# Side-chain substitutions in a nanobody modelled against a bacterial PilZ domain-containing protein

Target, a bacterial PilZ domain-containing protein: MPQRNDHRHFYRMMVNAEVKLMINDPEAARVLDGVCRDLSASGMAVEVDEPLEMGTLIRVRLESPDASVAPLDATAKVMRCSQENEDCYQLGLAFLELN

Starting nanobody: QVQLVESGGGVVQPGRSLRLSCAASGSISRIFFMGWYRQAPGKQRELVASILVVFNLKNYADSVKGRFTISRDNSKNTMYLQMNSLKPEDTAVYYCYADEFLLLAGIGDDDGKYWGQGTQVTVSS

Here is the predicted structure of the unmutated complex.
């Protein structure tokens, strides 16, 4: 089998897709709308209009534009949150479980 | 574990067509990305065409755009590469490839990358 360090080759796809983040706050569950900017096997980068605390567990749902393809529905952990500008935050999410 | 089995390779004249198939089996519900790579003699393996599964988003190497079409049949868990207007430069071993989602708290037995054994495509007069 021909090989050249393919174990290190991870695909990151730049996308521009609406995503819903379901936050199970102990006091109130809520849904945050965001935009997925890139998607990889291990996670996604999502723009939102408010910060989330690192370590927060959230459920993410990303609908496919192709109706024959099931949506991505996953439990993810917030690994990074950085402010891009006023009311614009970029989240780095890591997948924990596919739902 | 995912198993990938390619078929459809062969020897054809320039300008003709071939259709490659890749049948996927095993724990296929976790597939994030699928594609076709090729490796010509003395060259590095290169990505030819791919599908990002959740978006059914397809990408092609510049050298094959307009000639090759990638597709999937989800009911049969099979991916296809339709290769039209074949050129001698397309001669290579073609490999089916799949990536699984990599879960943070998940399995640590491999990196979620799977390859078929390859199918030879030879384009010559």
């Amino acid at each position: 089998m021909p090989q050249r360090n393919d174990h290190r080759h991870f695909y990151r796809m730049m996308v521009n897709a609406e995503v819903k983040l379901m936050i199970n706050d102990p006091e109130a569950a809520r849904v945050l709308d965001g935009v997925c900017r890139d998607l990889s096997a291990s996670g996604m980068a999502v723009e939102v209009d408010e910060p989330l605390e690192m370590g927060t567990l959230i459920r993410v749902r990303l609908e496919s534009p192709d109706a024959s393809v099931a949506p991505l529905d996953a439990t993810a952990k917030v690994m990074r949150c950085s402010q891009e500008n006023e009311d614009c935050y970029q989240l780095g999410l890591a997948f924990l479980e596919l739902n | 574990q995912v198993q990938l089995v390619e078929s459809g390779g062969g020897v054809v004249q320039p300008g003709r067509s071939l259709r490659l198939s890749c049948a996927a089996s095993g724990s296929i519900s976790r597939i994030f990305f699928m594609g076709w790579y090729r490796q010509a003699p003395g060259k590095q393996r290169e990505l030819v065409a791919s599908i990002l599964v959740v978006f059914n988003l397809k990408n092609y190497a510049d050298s094959v755009k307009g000639r090759f079409t990638i597709s999937r049949d989800n009911s049969k868990n099979t991916m296809y590469l339709q290769m039209n207007s074949l050129k001698p430069e397309d001669t290579a071993v073609y490999y089916c490839y799949a990536d699984e989602f990599l879960l943070l708290a998940g399995i640590g037995d491999d990196d979620g990358k799977y390859w078929g054994q390859g199918t030879q495509v030879t384009v010559s007069s």

Both chains are numbered sequentially, without an antibody numbering scheme. The nanobody's CDR3 lies against the target's Phe95–Leu98 strand and Ala41–Ser42 loop, while CDR2 meets a largely hydrophobic patch that includes target Met13, Val15, Leu62 and Leu72. CDR1 touches target Tyr11, Leu39–Ala41 and Leu98, and framework and CDR3 residues reach the target's N-terminal segment.

Every structure and every effect on binding described here is computed, and none is measured. Each design carries substitutions in the nanobody and is compared with the template, the best design up to that point.

## 1. Phe32Gln and Leu103Gln

Phe32 of CDR1 rests on target Leu39, Ser40 and Ala41, and Leu103 of CDR3 lies along target Phe95–Leu98. Predicted binding is far weaker, and no reliable pose emerges. Burying polar amides in place of two hydrophobic side chains is probably costly, though their shares cannot be separated.

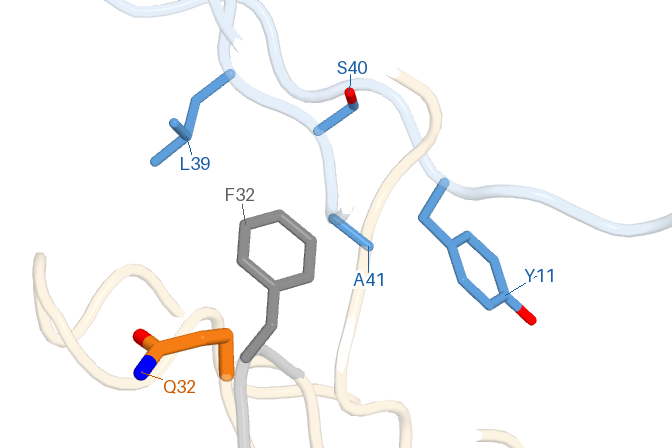
Phe32Gln, laid onto the template's pose, near target Tyr11 and Leu39–Ala41, with the old side chain gray, the new one orange and target residues blue. Here and below, any dashes link polar atoms that lie close in one sampled model; the text follows the consensus of the predictions, so the two can differ.

## 2. Phe33Tyr and Leu52His

In the template, Phe33 contacts target Tyr11 and Leu52 contacts target Met13. The design falls far behind in the prediction, with no trustworthy placement. Both substitutions add polar groups at nonpolar contacts, and either could be responsible.

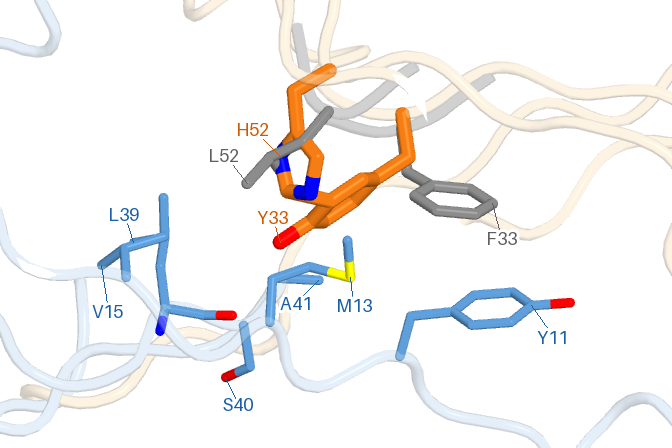
Phe33Tyr and Leu52His, laid onto the template's pose, near target Tyr11, Met13, Val15 and Leu39–Ala41.

## 3. Arg30Trp and Val53His

Arg30 leans on target Leu98, whereas Val53 only grazes target Val69. The calculation strongly disfavors the pair and cannot settle on a pose. Two rigid rings may be hard to accommodate here, but there are no contacts from which to judge.

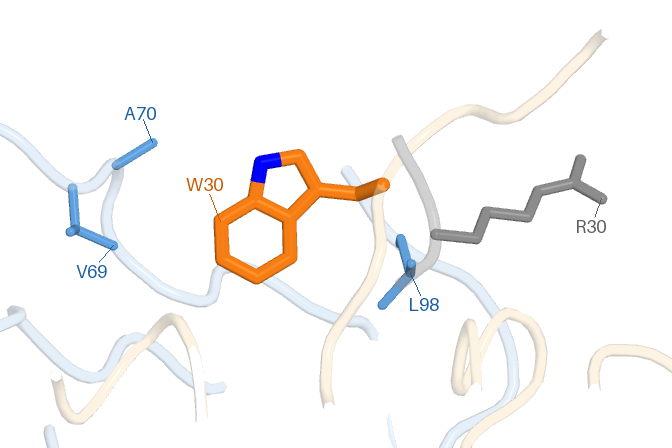
Arg30Trp, laid onto the template's pose, with target Val69, Ala70 and Leu98.

## 4. Arg30Asp and Phe33Ile

These substitutions replace the side chains touching target Leu98 and Tyr11, respectively. They are predicted to impair binding severely, leaving the pose uncertain. A short carboxylate may suit the leucine poorly, and isoleucine lacks the ring that met the tyrosine.

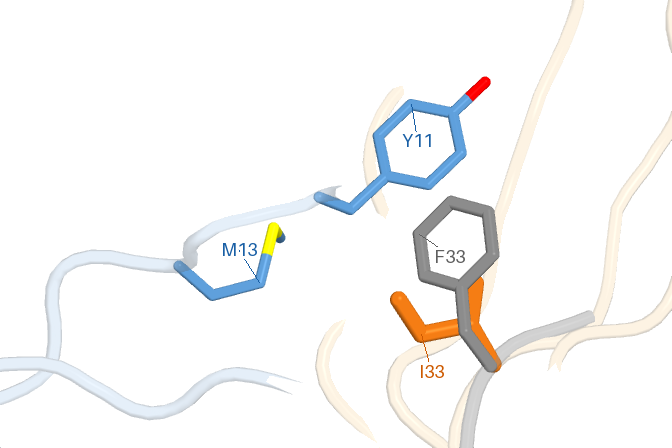
Phe33Ile, laid onto the template's pose, with target Tyr11 and Met13.

## 5. Asp99Glu and Lys113Ile

Asp99 scarcely reaches target Tyr11. Lys113 lies against target His7 and Phe10 and hydrogen-bonds to the backbone of His9. This design comes out ahead in the prediction and becomes the template.

Glu99 brushes target His9, Tyr11 and Ala41, Ile113 rests on His9, and nanobody Phe32 gains contact with Tyr11. Glutamate's longer reach may help, as may removing a positive charge near the target's arginine-rich N-terminus.

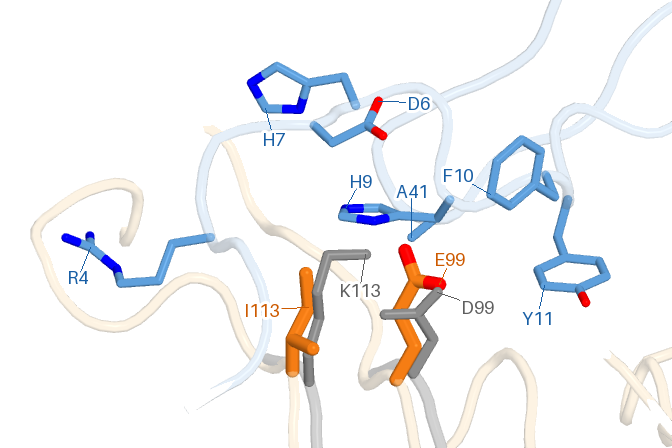
Lys113Ile and Asp99Glu with target Arg4, Asp6, His7, His9, Phe10, Tyr11 and Ala41.

## 6. Phe101Leu and Leu104Gly

Phe101 sits among target Ala41, Leu72, Phe95 and Leu98. Leu104 covers target Ala94 and Leu96 and shares a backbone hydrogen bond with Phe95. Predicted binding weakens sharply.

Leu101 no longer reaches target Leu72, and Gly104 keeps only the hydrogen bond. Backbone pairing thus seems insufficient without hydrophobic packing around it, and glycine may also loosen the loop.

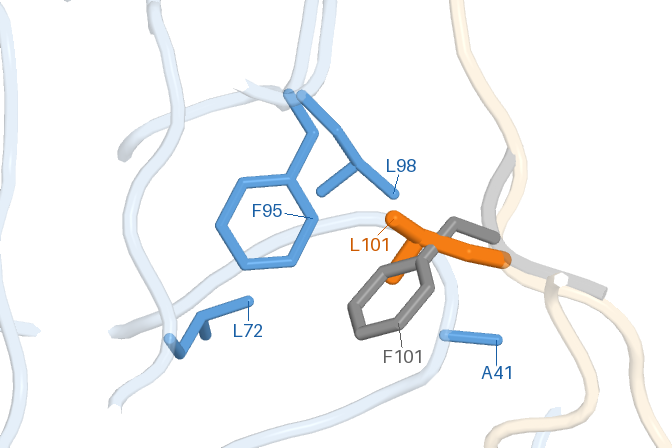
Phe101Leu with target Ala41, Leu72, Phe95 and Leu98.

## 7. Phe32His and Phe55Asn

Phe32 now touches target Tyr11 and Leu39–Ala41, while Phe55 of CDR2 contacts target Val15, Ala17, Leu39, Leu62 and Pro65. The design is heavily disfavored by the calculation and has no dependable pose. Asparagine is a poor chemical match for so nonpolar a patch, although histidine may contribute too.

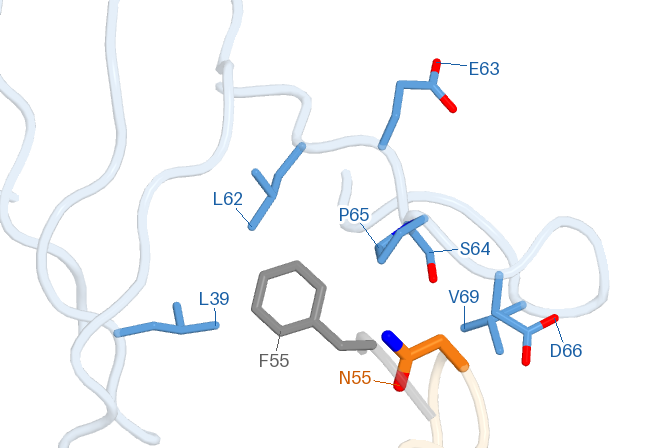
Phe55Asn, laid onto the template's pose, with target Leu39, Leu62–Asp66 and Val69.

## 8. Tyr97Val and Asp109Trp

Tyr97 lightly touches target His9, and Asp109 has no stable partner. Predicted binding is essentially unchanged, so the template stays. Val97 meets target Phe10, and Trp109 finds no lasting contact. Neither original side chain appears essential.

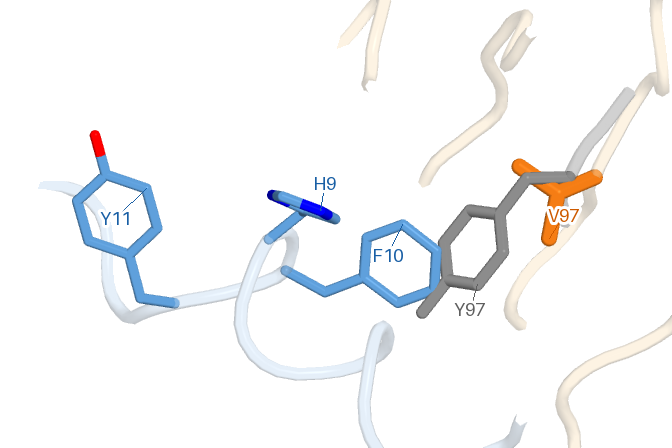
Tyr97Val with target His9, Phe10 and Tyr11.

## 9. Phe55Leu and Ile107Arg

Phe55 occupies the patch around target Val15 and Leu62, while Ile107 makes no persistent contact. The calculation favors this design, and both substitutions are carried forward.

Leu55 touches fewer residues, target Leu62 and Ser64, and takes over from nanobody Val54 in forming a backbone hydrogen bond to Ser64. Arg107 remains unengaged. A smaller hydrophobic side chain may seat CDR2 better, although the pair does not isolate that effect.

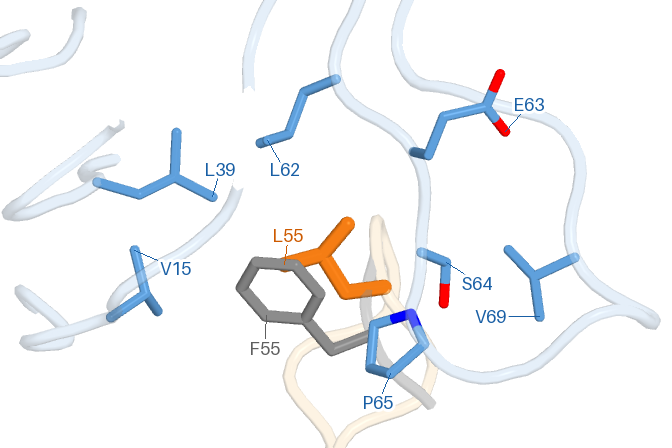
Phe55Leu with target Val15, Leu39, Leu62–Pro65 and Val69.

## 10. Arg30Val and Ile113Asp

Arg30 contacts target Leu98, and Ile113 now rests on target Arg8. The design comes out level with the template in the prediction and is not retained.

Val30 preserves the Leu98 contact, suggesting that it depends on aliphatic carbon more than on charge. Asp113 merely skims target His9, so hydrophobic packing at 113 seems dispensable.

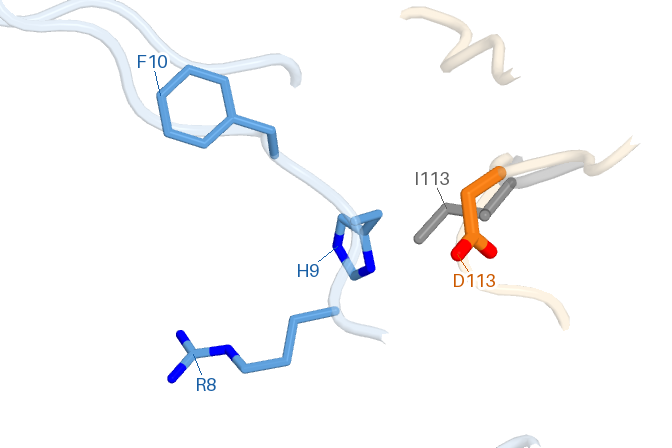
Ile113Asp with target Arg8, His9 and Phe10.

## 11. Leu55Asn and Leu102Arg

Leu55 lies on target Leu62 and Ser64, with its backbone bonded to the latter. Leu102 contacts target Phe10, Ala41 and Ser42 and pairs its backbone with Ala41. Predicted binding is weaker.

Asn55 retains only glancing contacts, whereas Arg102 loses Phe10 but keeps the rest. With asparagine at 55 again in a disfavored design, lost hydrophobic packing there is the likelier cause.

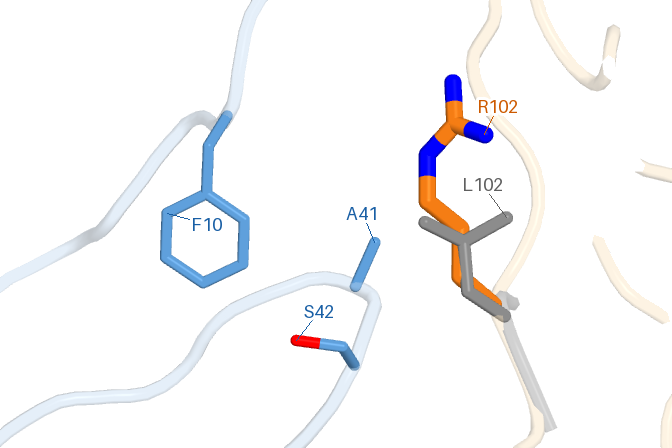
Leu102Arg with target Phe10, Ala41 and Ser42.

## 12. Leu52Ser and Leu104Phe

Leu52 touches target Met13, and Leu104 sits on target Ala94 and Leu96, backbone-bonded to Phe95. The result is behind the template in the prediction.

Both positions keep their partners, and Phe104 adds target Met79. However, nanobody Asn56 loses target Val69, and nanobody Leu102 stops packing against Ala41. Serine may cover the methionine too thinly, or the larger ring may nudge CDR3.

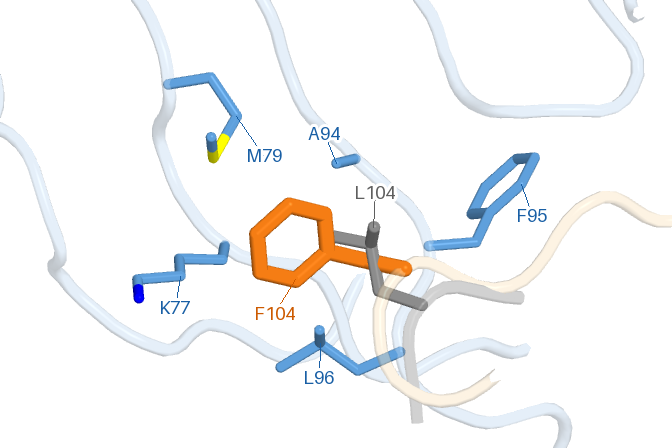
Leu104Phe with target Lys77, Met79 and Ala94–Leu96.

## 13. Val54Tyr and Glu99Tyr

Val54 contacts target Leu72. In this template, Glu99 lies against target Phe10 and Tyr11 and hydrogen-bonds to the Tyr11 backbone. The substitutions are predicted to impair binding.

Tyr54 adds target Pro71, while Tyr99 shifts to target His7, Arg8 and Ala41, bonding to the backbones of Arg8 and His9. Nanobody Leu55 loses its bond to target Ser64. The new contacts apparently fail to compensate for those displaced.

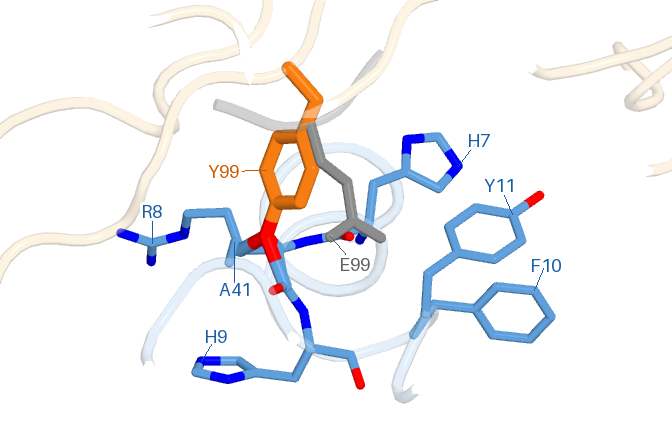
Glu99Tyr with target His7–Tyr11 and Ala41.

## 14. Leu52Phe and Asp111Glu

Leu52 rests on target Met13, and Asp111 grazes target Arg8 and Phe10. The calculation shows no clear preference, and the template stands.

Phe52 spreads across target Tyr11, Arg12 and Met13, while Glu111 has no lasting contact. Position 52 seems to have room for a ring, without evident benefit.

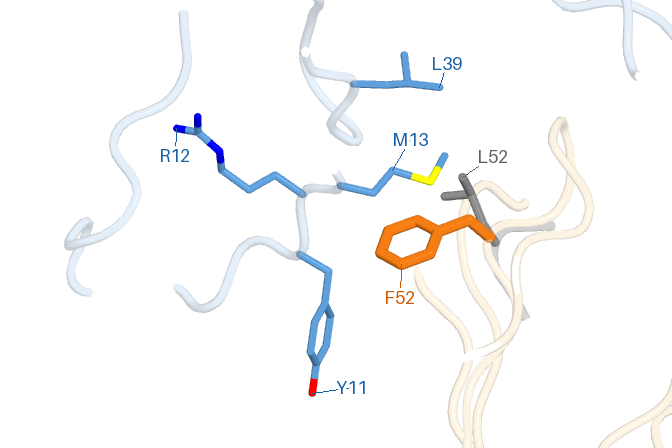
Leu52Phe with target Tyr11, Arg12, Met13 and Leu39.

## 15. Tyr97Phe and Phe101Met

Tyr97 now hydrogen-bonds to the backbone of target His9, and Phe101 is set against target Leu72, Phe95 and Leu98. This pair is disfavored by the calculation.

Phe97 gives up the bond and meets target Tyr11. Met101 keeps the same neighbors, but CDR2 loses its hydrogen bonds to target Ser64 and Asp66. Since valine was tolerated at 97 in an earlier template, flexible methionine may be the problem, filling the pocket less well than a ring.

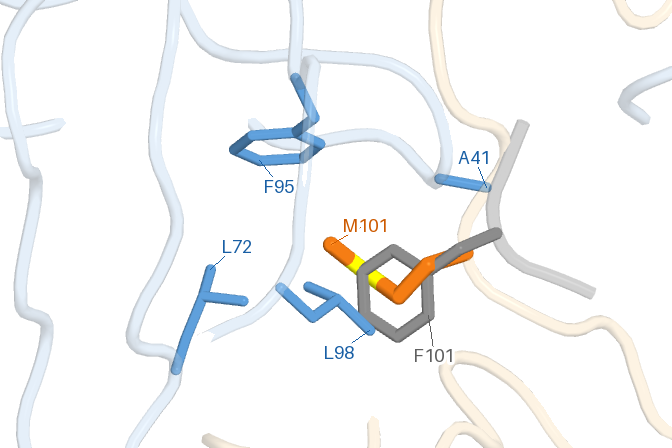
Phe101Met with target Ala41, Leu72, Phe95 and Leu98.

## 16. Phe32Ala and Phe101Pro

Phe32 covers target Leu39–Ala41, and Phe101 contacts target Leu72, Phe95 and Leu98. The design comes out behind in the prediction.

The pose shifts, Ala32 has no consistent contact, and nanobody Phe33 moves onto target Met13, Leu39 and Ser40. Pro101 retains only target Leu98, so an underfilled pocket is a plausible cause.

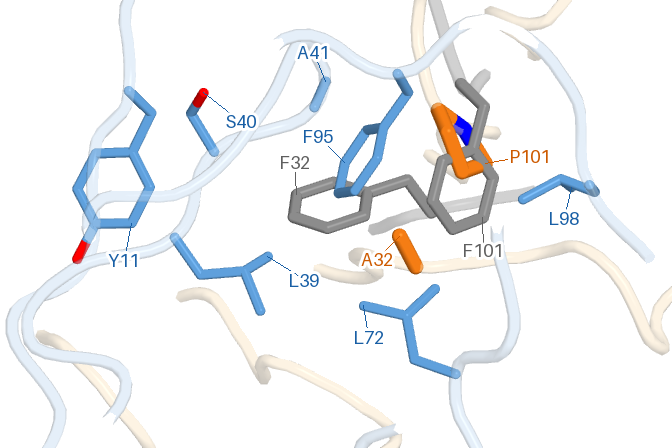
Phe101Pro and Phe32Ala with target Tyr11, Leu39–Ala41, Leu72, Phe95 and Leu98.

## 17. Arg107Ala and Ile113Val

Arg107 has no regular partner, and Ile113 touches target Arg8. Predicted binding hardly moves, and the template is kept.

Ala107 is likewise unengaged, and Val113 just brushes target His7. That arginine can be removed suggests Leu55 supplied the gain in design 9.

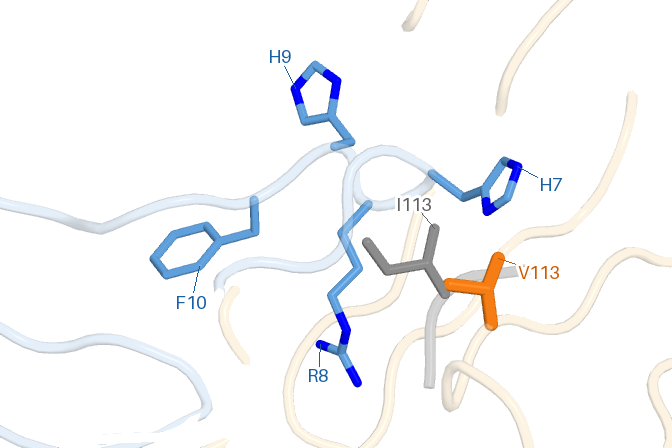
Ile113Val with target His7–Phe10.

## 18. Leu52Phe and Leu102Arg

Leu52 contacts target Met13, while Leu102 touches target Phe10, Ala41 and Ser42 and is backbone-bonded to Ala41. The prediction places this design on a par with the template, which remains in use.

Phe52 again spans target Tyr11–Met13. Arg102 keeps the backbone bond and its packing on Ala41 and Ser42, though it approaches the like charge of target Arg8. Its tolerance here points further to Asn55 as the liability in design 11.

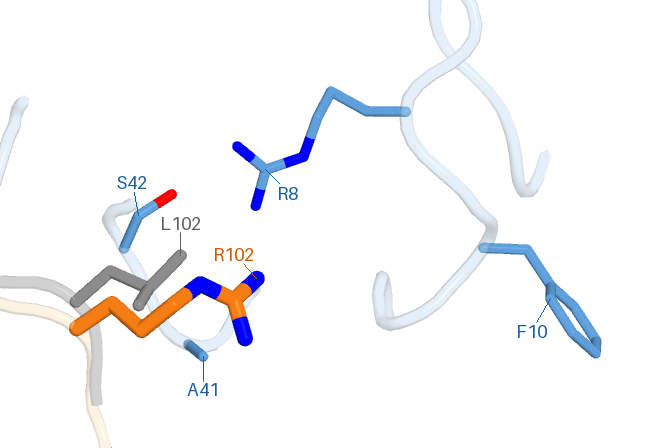
Leu102Arg with target Arg8, Phe10, Ala41 and Ser42.

## 19. Phe32Ala and Leu57Thr

Phe32 rests on target Leu39–Ala41, and Leu57 only skims target Met13 and Pro65. Predicted binding is stronger, and the design becomes the template.

The pose shifts. Ala32 just reaches target Ala41, but Thr57 settles on target Met13 and Val15, nanobody Phe33 gains Met13 and Ser40, and nanobody Leu52 gains Leu39. These apparently outweigh the lost hydrogen bonds from nanobody Leu55 and Asn56. Removing the ring at 32 may let its neighbors move in. Phe33 moved similarly in design 16, where the loss of Phe101 may have masked any benefit.

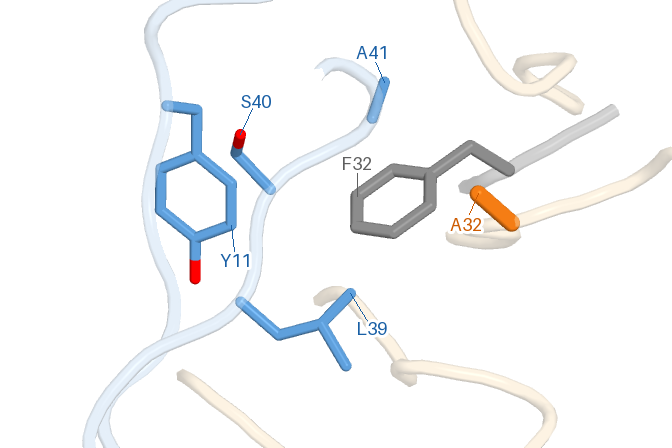
Phe32Ala with target Tyr11 and Leu39–Ala41.

## What the target asks of a binder

Design 19 is the best overall, with a confidently modelled interface and far stronger predicted binding than the starting nanobody. It carries Phe32Ala, Phe55Leu, Leu57Thr, Asp99Glu, Ile107Arg and Lys113Ile.

Final nanobody: QVQLVESGGGVVQPGRSLRLSCAASGSISRIAFMGWYRQAPGKQRELVASILVVLNTKNYADSVKGRFTISRDNSKNTMYLQMNSLKPEDTAVYYCYAEEFLLLAGRGDDDGIYWGQGTQVTVSS

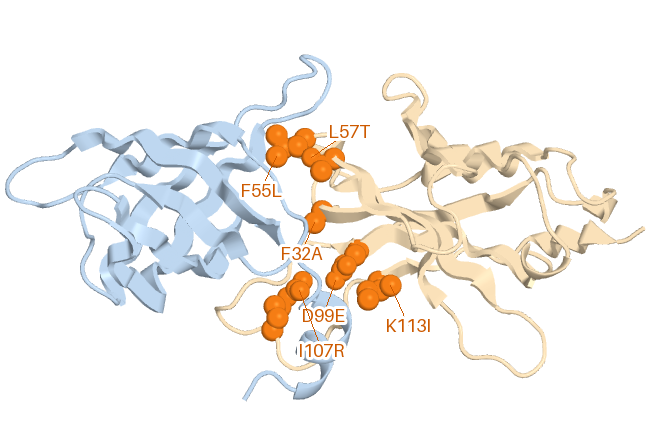
The final complex, with the target pale blue, the nanobody pale orange and side chains that differ from the start as orange spheres.

Because substitutions came in pairs, preferences at single positions are inferences. The predictions favor a hydrophobic CDR3, with Phe101 among target Ala41, Leu72, Phe95 and Leu98, and Leu103 and Leu104 along the adjoining strand. Backbone hydrogen bonds from nanobody 102 to target Ala41 and from 104 to target Phe95 accompany this packing.

In CDR2 they favor Leu55 against target Val15, Ala17 and Leu62, Val54 beside target Leu72, and leucine or phenylalanine at 52 over target Met13. Phe33 is best kept against target Tyr11, with alanine at 32 and threonine at 57 favored together. Glutamate suits 99, arginine or valine serves at 30, and positions 107, 109, 111 and 113 tolerate the changes tried.

The predictions argue against replacing Phe101, against glycine or phenylalanine at 104, and against polar side chains at 52, 55 or 103. They also give no reason to add bulk simply for more contacts, since the larger rings tried never came out ahead.